# Changing an antibody Fv against a bacterial DUF2188 protein

The target was a bacterial DUF2188 domain-containing protein.

Target sequence: MPYYIYKIGPLNILSKQGQAESFKEAKAVANELRKQLDPKAGQAIKMIFAENELAAEDTLSQPREPDPSLAGDDY

Starting Fv, with its heavy chain (HC) and light chain (LC) each numbered sequentially: VH: QVQLVQSGAEVKKPGASVKVSCKAFGYTFINHFIHWVRQAPGQGLEWVGWINPRSGRTNYAQKFQGRVTMTRDTSISTAYMELSRLRSDDTAVYYCARNIGSVLALAIWGQGTMVTVSS VL: DIQMTQSPSSVSASVGDRVTIACRASESTDDPLNWYQQRPGKAPQLLIYAEEERASGVPSRFSGSGSGTDFTLTINSLQPEDFATYYCQQASSKNSTFGGGTKLEIK

Here is the predicted structure of the unmutated complex.
């Protein structure tokens, strides 16, 4: 079960950037992609642990959860 | 608000089974795993396993293989953990918890269900 | 299976002190390391995830660090509400393991 890595644009447009089987590898890929982002472009890089791309995209397409105790949505 | 609400306390005899429920509110139930974690009185946390509500796929800690069954009912956003052949050392508070979407970290916890196993 | 060893098992400290809690894995893994705070009679709460990331609403006096087998939680300038038990967790999809806990008591 992999970690999927997506770029999320201003209109919540999802673009798959990669996937990895380990958290360490996925984190390294995500952090490198974050260095390449234009800070004014309104884009974010997110990792999602999911069974497949459809599940990952379905989760990432949901509205932000309103409870401030929900950590990790922005990682 | 996002929360997990568990069923009430249970008292059981050795050899019986217990089934604890965990109802989710305020998020899309199938998008996040539900984990079960227990804590015996005065002791630390012990991971029991997880269920993926989307697929029903489960994964159990080896210690509980053969005795634990995790299920869910997506129509009522509820997860269940059943533990069979109870022993006195199964006496614990049982928590359900939801991981965050990007990391296997347990951000939302239920209030806990005390299960007491005594003769 | 990975074993997580926390030290110390308990620590006494005063308000304003700096406290460091250690967590050691029996072997290096690629899985994230998380920290939880548990106040007496309450469910645990996520404090730090993925070694160094603060959960939402967690004060900046809490920080996490480490890699490989050695991880630390640091609390700068202890407050009265910080007296609780702290647990580390190595969170694997196949098996999650908690440390034995560190009880932080007021001196």
């Amino acid at each position: 079960m992999p970690y999927y890595i997506y770029k999320i644009g201003p209109l919540n447009i999802l673009s798959k950037q990669g996937q990895a089987e380990s958290f360490k590898e996925a984190k390294a890929v995500a952090n490198e992609l974050r260095k390449q982002l234009d800070p004014k472009a309104g884009q974010a890089i997110k990792m999602i642990f999911a069974e497949n791309e459809l599940a990952a995209e379905d989760t990432l397409s949901q509205p932000r959860e309103p409870d401030p105790s929900l950590a990790g949505d922005d990682y | 608000q996002v929360q997990l609400v568990q069923s009430g306390a249970e008292v059981k005899k050795p050899g019986a089974s217990v089934k604890v429920s965990c109802k989710a509110f305020g998020y899309t139930f199938i998008n996040h795993f539900i984990h079960w974690v227990r804590q015996a009185p005065g002791q630390g946390l012990e991971w029991v396993g997880w269920i993926n509500p989307r697929s029903g796929r489960t994964n159990y800690a080896q210690k509980f293989q053969g005795r634990v069954t995790m299920t869910r009912d997506t129509s009522i956003s509820t997860a269940y953990m059943e533990l069979s052949r109870l022993r006195s050392d199964d006496t614990a508070v049982y928590y359900c918890a939801r991981n965050i979407g990007s990391v296997l970290a347990l951000a939302i916890w239920g209030q806990g269900t005390m299960v007491t196993v005594s003769s | 299976d990975i074993q997580m060893t926390q030290s110390p098992s308990s620590v006494s400290a005063s308000v304003g002190d700096r406290v460091t809690i250690a967590c050691r894995a029996s072997e290096s893994t690629d899985d994230p390391l998380n920290w939880y705070q548990q106040r007496p009679g309450k469910a645990p709460q996520l404090l730090i995830y993925a070694e160094e990331e603060r959960a939402s609403g967690v004060p900046s006096r809490f920080s996490g660090s480490g890699s490989g087998t050695d991880f630390t939680l640091t609390i700068n300038s202890l407050q009265p509400e910080d007296f609780a038990t702290y647990y580390c967790q190595q969170a694997s999809s196949k098996n999650s393991t908690f440390g034995g806990g560190t009880k932080l008591e007021i001196k």

Every structure and effect reported here came from a computational prediction, and none was measured.

## Round 1: HC N52V

HC N52, in CDR-H2, hydrogen-bonded to target E51. Set against the starting design, the valine variant was a stronger predicted binder and became the template, the design on which further changes were made.

Valine rested against E51, suggesting that nonpolar contact with the glutamate's carbon stem could replace the hydrogen bond. Elsewhere, LC E51 lost its salt bridge to target K27.

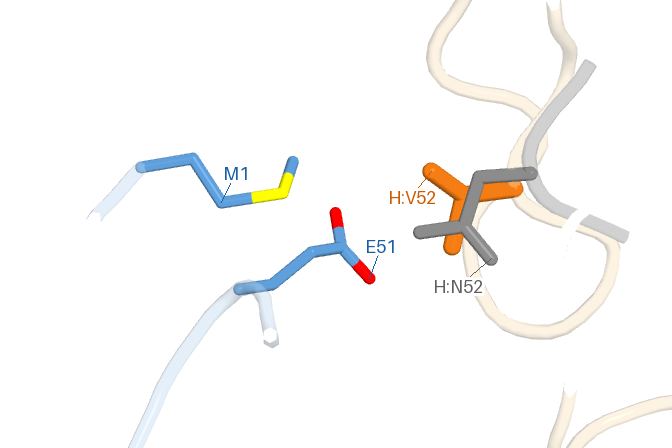
HC N52V beside target M1 and E51, with the old side chain gray, the new one orange and target residues blue. In every panel, a dashed line is a polar contact in that particular model; some don't hold up in repeat predictions, and the text doesn't count them.

## Round 2: HC G101Q

HC G101, in CDR-H3, shared a backbone hydrogen bond with target F49. The glutamine variant was expected to bind about as well as the template and was not kept.

The bond, which needs no side chain, survived. Glutamine also leaned on target I48, apparently with little net benefit.

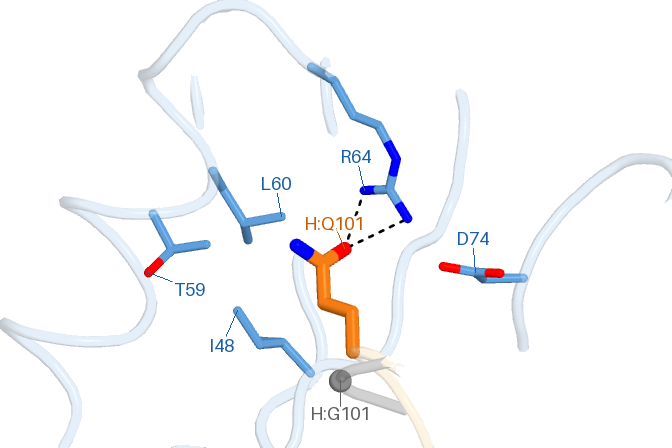
HC G101Q with target I48, T59, L60, R64 and D74.

## Round 3: HC H32N and HC S102W

HC H32, in CDR-H1, only grazed target E65. HC S102, in CDR-H3, touched target M47 and Y75 and hydrogen-bonded to the Y75 backbone. The double variant was modelled as an equally effective binder, so the template stood.

The asparagine had no lasting target contact, while tryptophan lay against M47, D73 and Y75. Its broad ring may have made up for the lost hydrogen bond, though the two changes could also have offset each other.

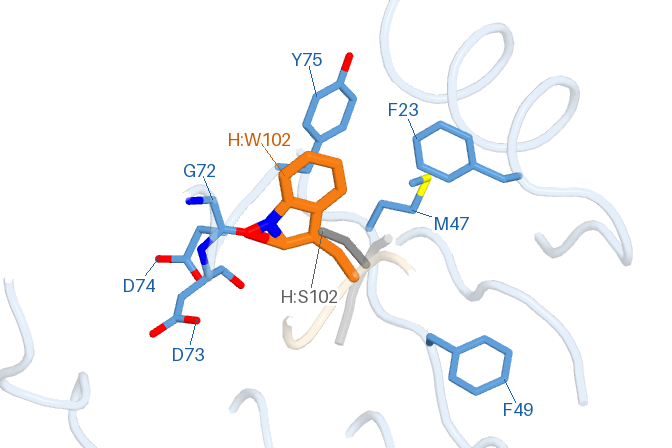
HC S102W among target residues including M47, D73 and Y75.

## Round 4: HC S55G and LC Y49W

HC S55, in CDR-H2, hydrogen-bonded to target E51. The framework residue LC Y49 bonded to the backbone of target G72 and touched D73. Carrying both changes, the Fv was predicted to be a weaker binder than the template and was set aside.

Glycine hardly reached E51, and tryptophan contacted D73, D74 and Y75 without the bond to G72. Each change removed a hydroxyl group, and either loss could have been responsible.

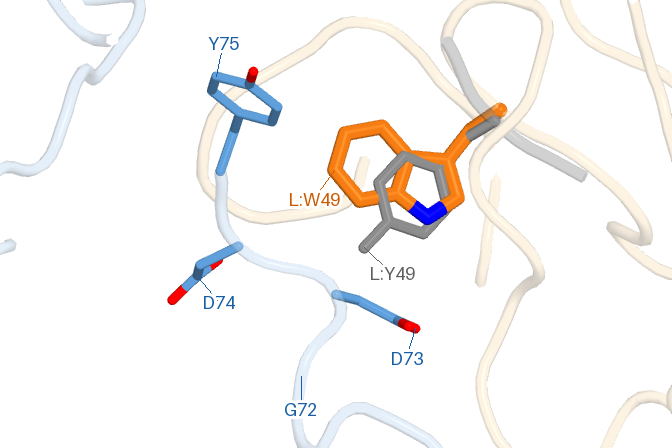
LC Y49W beside target G72, D73, D74 and Y75.

## Round 5: LC E51D

LC E51, in CDR-L2, made only glancing contact with target K27. With aspartate, predicted affinity went up, and this variant became the template.

Aspartate carries the same charge on a shorter arm, and it too only brushed K27, so the local contacts did not explain the gain. CDR-H3 contacts also shifted: HC G101 switched its backbone bond from target F49 to D73, and HC S102 bonded to the backbone of target M47.

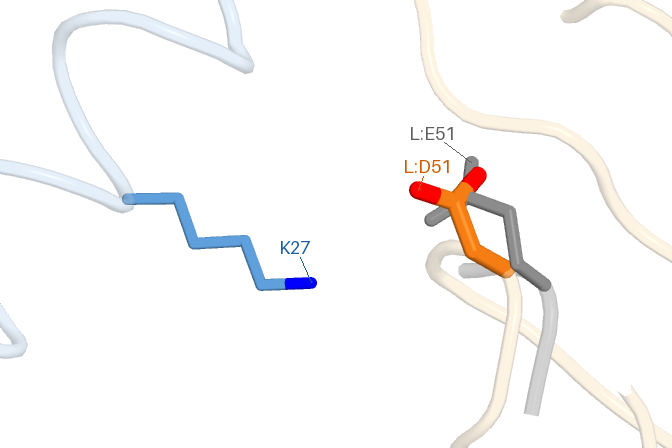
LC E51D next to target K27.

## Round 6: LC S93E

LC S93, in CDR-L3, sat against target F49. According to the model, glutamate likely had no effect on binding, and the template kept its serine.

Glutamate preserved the F49 contact, reached target M1 and hydrogen-bonded to its backbone. The cost of drawing a charged group out of water may have cancelled those additions.

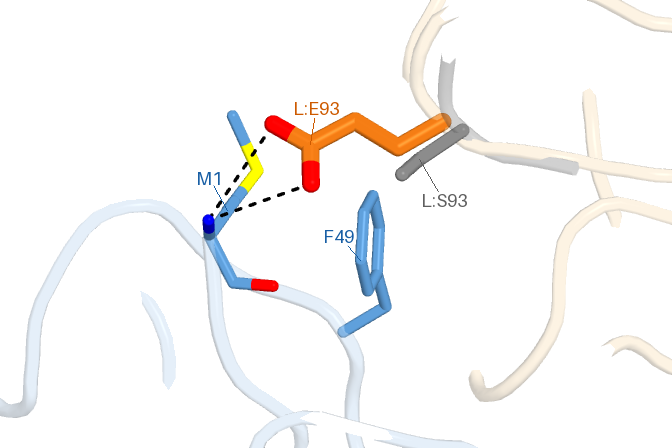
LC S93E with target M1 and F49.

## Round 7: LC P32F

LC P32, in CDR-L1, rested on target F23. Set against the template, the phenylalanine variant was a far weaker predicted binder and was dropped.

The new ring still met F23, but the Fv shifted on the target, and HC V52 lost touch with target E51. Proline is compact and restrains the backbone, so a large aromatic replacement plausibly disturbed both fit and loop shape.

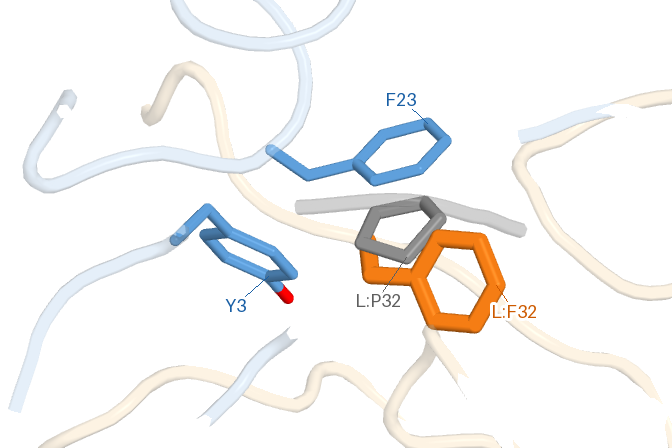
LC P32F near target Y3 and F23.

## Round 8: HC A107D and LC S93E

HC A107, in CDR-H3, had no consistent target contact, and LC S93 touched target F49. The double variant was expected to bind more tightly than the template and replaced it.

HC D107 merely skimmed target L70, while LC E93 again engaged M1 and F49. In CDR-H1, HC N31 gained hydrogen bonds to target Q62 and the D58 backbone, and HC H32 also bonded to Q62. Because LC S93E alone had been neutral, HC A107D appeared to matter, by itself or in partnership, perhaps by repositioning nearby loops.

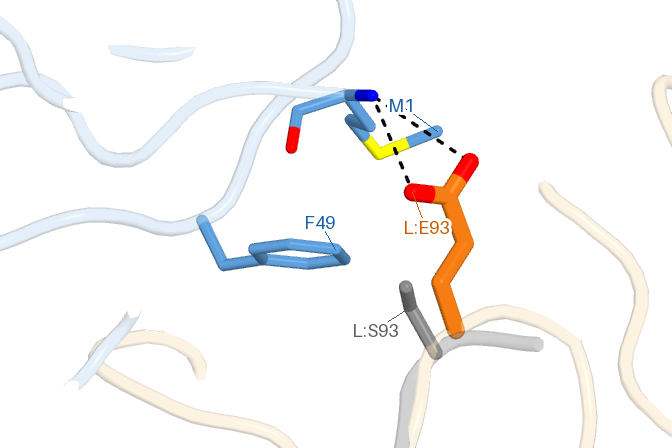
LC S93E, one of the paired changes, beside target M1 and F49.

## Round 9: HC V52L and LC Y49F

HC V52 lay against target E51, while LC Y49 now hydrogen-bonded to target D73 and touched Y75. This variant of the template was computed to be a weaker binder and was not kept.

Leucine still met E51. Phenylalanine contacted S69 and Y75 but, lacking a hydroxyl, made no bond to D73. That loss was a plausible cause, although leucine's extra bulk could not be excluded.

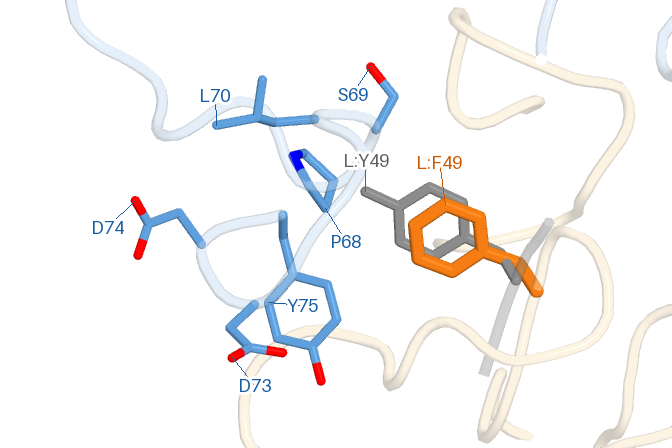
LC Y49F among target residues including S69, D73 and Y75.

## Round 10: LC D51E and LC E93D

In this template, LC D51 touched target F23 and formed a salt bridge with K27. LC E93 contacted target M1 and F49 and bonded to the M1 backbone. With both changes, the Fv was predicted to be a much weaker binder, and the template stayed.

The salt bridge and hydrogen bond survived, but LC E51 lost the packing against F23, and LC D93 lost that against M1. With charge unchanged, side-chain length was the likely issue at one or both sites.

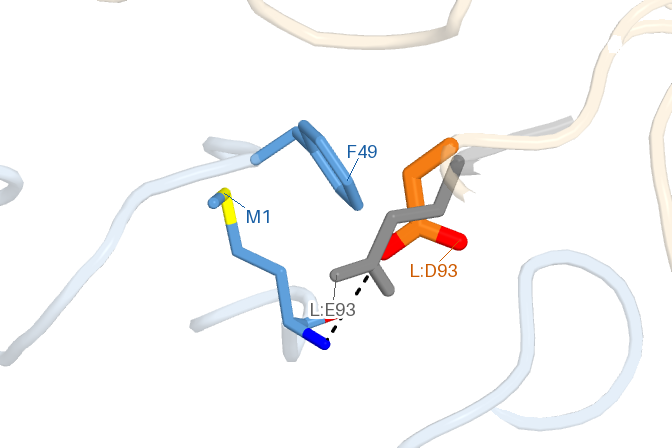
LC E93D alongside target M1 and F49.

## Round 11: HC G101N

HC G101 was once more bonded backbone to backbone with target F49. Asparagine sent predicted affinity down, so glycine remained.

The bond persisted, but HC N31 lost its hydrogen bonds to target D58 and Q62. Glutamine had been tolerated on an earlier template, so a simple lack of room was an unconvincing explanation, and the cause stayed unclear.

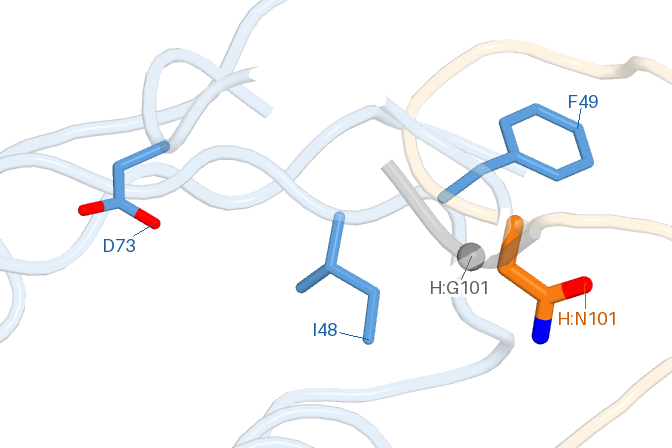
HC G101N with target I48, F49 and D73.

## Round 12: LC P32E

LC P32 still nestled against target F23. The model indicated that glutamate likely diminished binding greatly, and the change was discarded.

Glutamate touched F23 and added a hydrogen bond to target Y3, while distant heavy-chain contacts rearranged. With both aromatic and acidic replacements faring badly, proline's particular shape and rigidity seemed to be what counted.

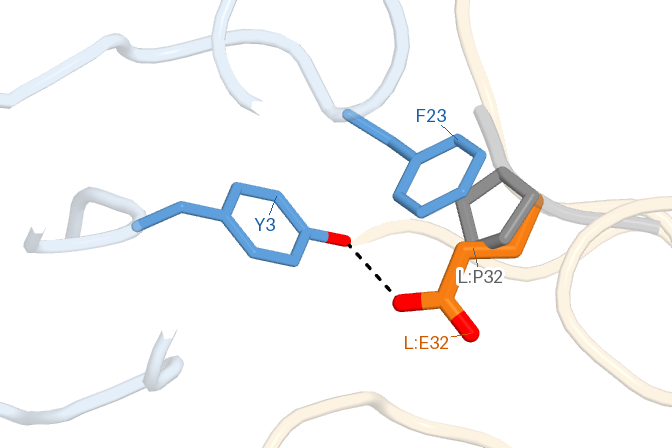
LC P32E near target Y3 and F23.

## Round 13: HC I100N and LC E93S

HC I100, in CDR-H3, leaned on target D73, and LC E93 engaged target M1 and F49. Compared with the template, the double variant was a weaker predicted binder and went no further.

Asparagine traded packing for a hydrogen bond to the D73 backbone, and serine kept F49 but let go of M1. Reduced packing at either site may have contributed.

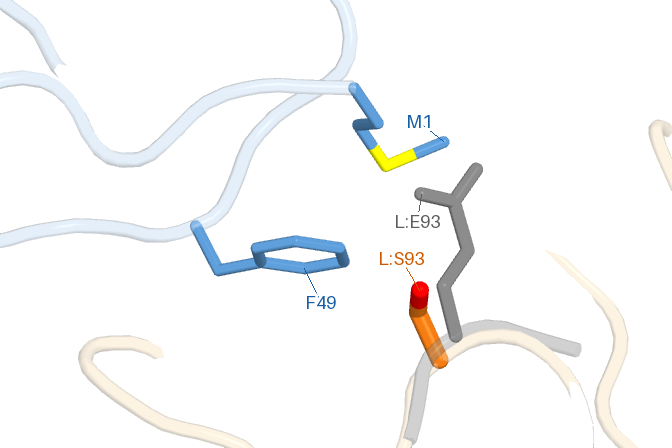
LC E93S with target M1 and F49.

## Round 14: HC S102D

HC S102 now hydrogen-bonded to target D73 through both backbone and side chain, and touched Y75. The aspartate variant was expected to bind less tightly than the template and was not adopted.

Aspartate formed salt bridges with target K46 and R64 instead, and the Fv moved on the target. Repulsion from D73 may have pushed the loop toward these basic residues, at a cost the new bridges did not repay.

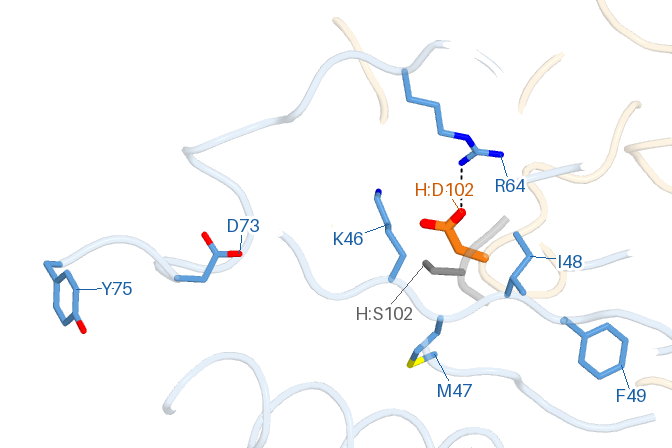
HC S102D among target residues including K46, R64, D73 and Y75.

## Round 15: HC S102I

The same serine, held against target D73 and Y75, was changed to isoleucine. This variant was modelled as a far weaker binder, leaving the template in place.

Isoleucine made only faint contact with target Y3, M47, I48 and F49. Size alone was an unlikely cause, since tryptophan had been tolerated in round 3, albeit with a second change on an earlier template. Serine and tryptophan both stayed with D73 and Y75, whereas aspartate and isoleucine did not, which may have been the difference.

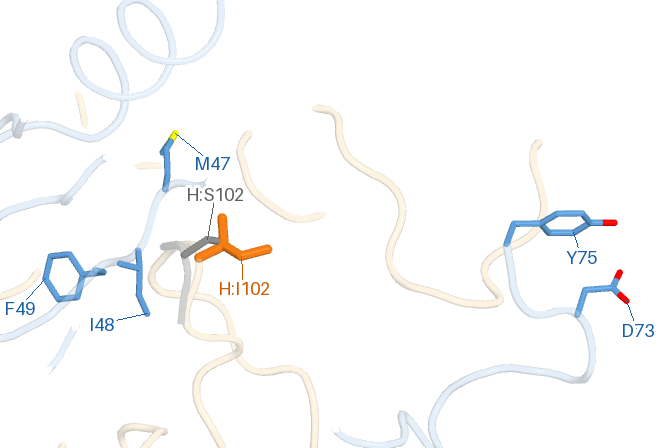
HC S102I with target M47, I48, F49, D73 and Y75.

## Round 16: LC E93D

LC E93, which contacted target M1 and F49, was shortened to aspartate on its own. Carrying this change, the Fv was predicted to be a weaker binder than the template, so glutamate stayed.

Aspartate kept the F49 contact and the bond to the M1 backbone but no longer packed against M1, suggesting that reach mattered. The larger drop in round 10 implied that LC D51E had added a penalty there.

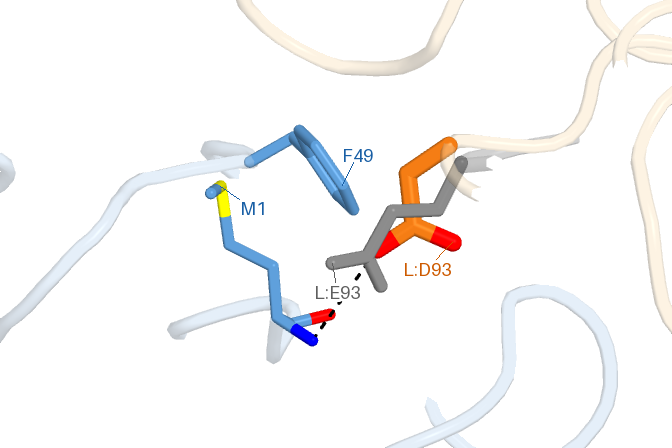
LC E93D as a single change beside target M1 and F49.

## The resulting design

The best design was the round 8 template, carrying HC N52V, HC A107D, LC E51D and LC S93E. It was predicted to bind far better than the start, with a confidently modelled interface.

Final sequences: VH: QVQLVQSGAEVKKPGASVKVSCKAFGYTFINHFIHWVRQAPGQGLEWVGWIVPRSGRTNYAQKFQGRVTMTRDTSISTAYMELSRLRSDDTAVYYCARNIGSVLALDIWGQGTMVTVSS VL: DIQMTQSPSSVSASVGDRVTIACRASESTDDPLNWYQQRPGKAPQLLIYADEERASGVPSRFSGSGSGTDFTLTINSLQPEDFATYYCQQASEKNSTFGGGTKLEIK

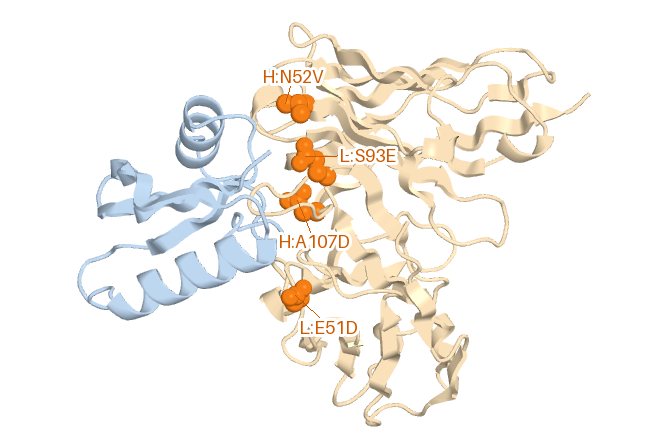
The whole final complex, with the target pale blue, the binder pale orange and side chains that differ from the start as orange spheres.

## What this target wants from a binder

Around target F23 and K27, the predictions favored compact side chains: proline at LC 32 and aspartate over glutamate at LC 51. At target M1 and F49 they favored the longer glutamate at LC 93, in a design that also had aspartate at HC 107. Beside target E51, they preferred valine to asparagine at HC 52, with HC S55 supplying a hydrogen bond.

The favored design held target D73 and Y75 through HC S102 and LC Y49, both hydroxyl-bearing, with nonpolar HC I100 alongside. HC G101 paired with the backbone of target F49, and polar HC N31 bonded to target D58, T59 and Q62. Salt bridges from HC R54 to target D58 and from HC R98 to target E65 were present but untested.

The predictions argued most strongly against a bulky or charged residue at LC 32 and isoleucine at HC 102. They also disfavored aspartate at HC 102 or LC 93, asparagine at HC 101 and, in paired changes only, replacing LC Y49. A new hydrogen bond or salt bridge did not by itself ensure better predicted binding, and side-chain length and shape appeared to matter at least as much.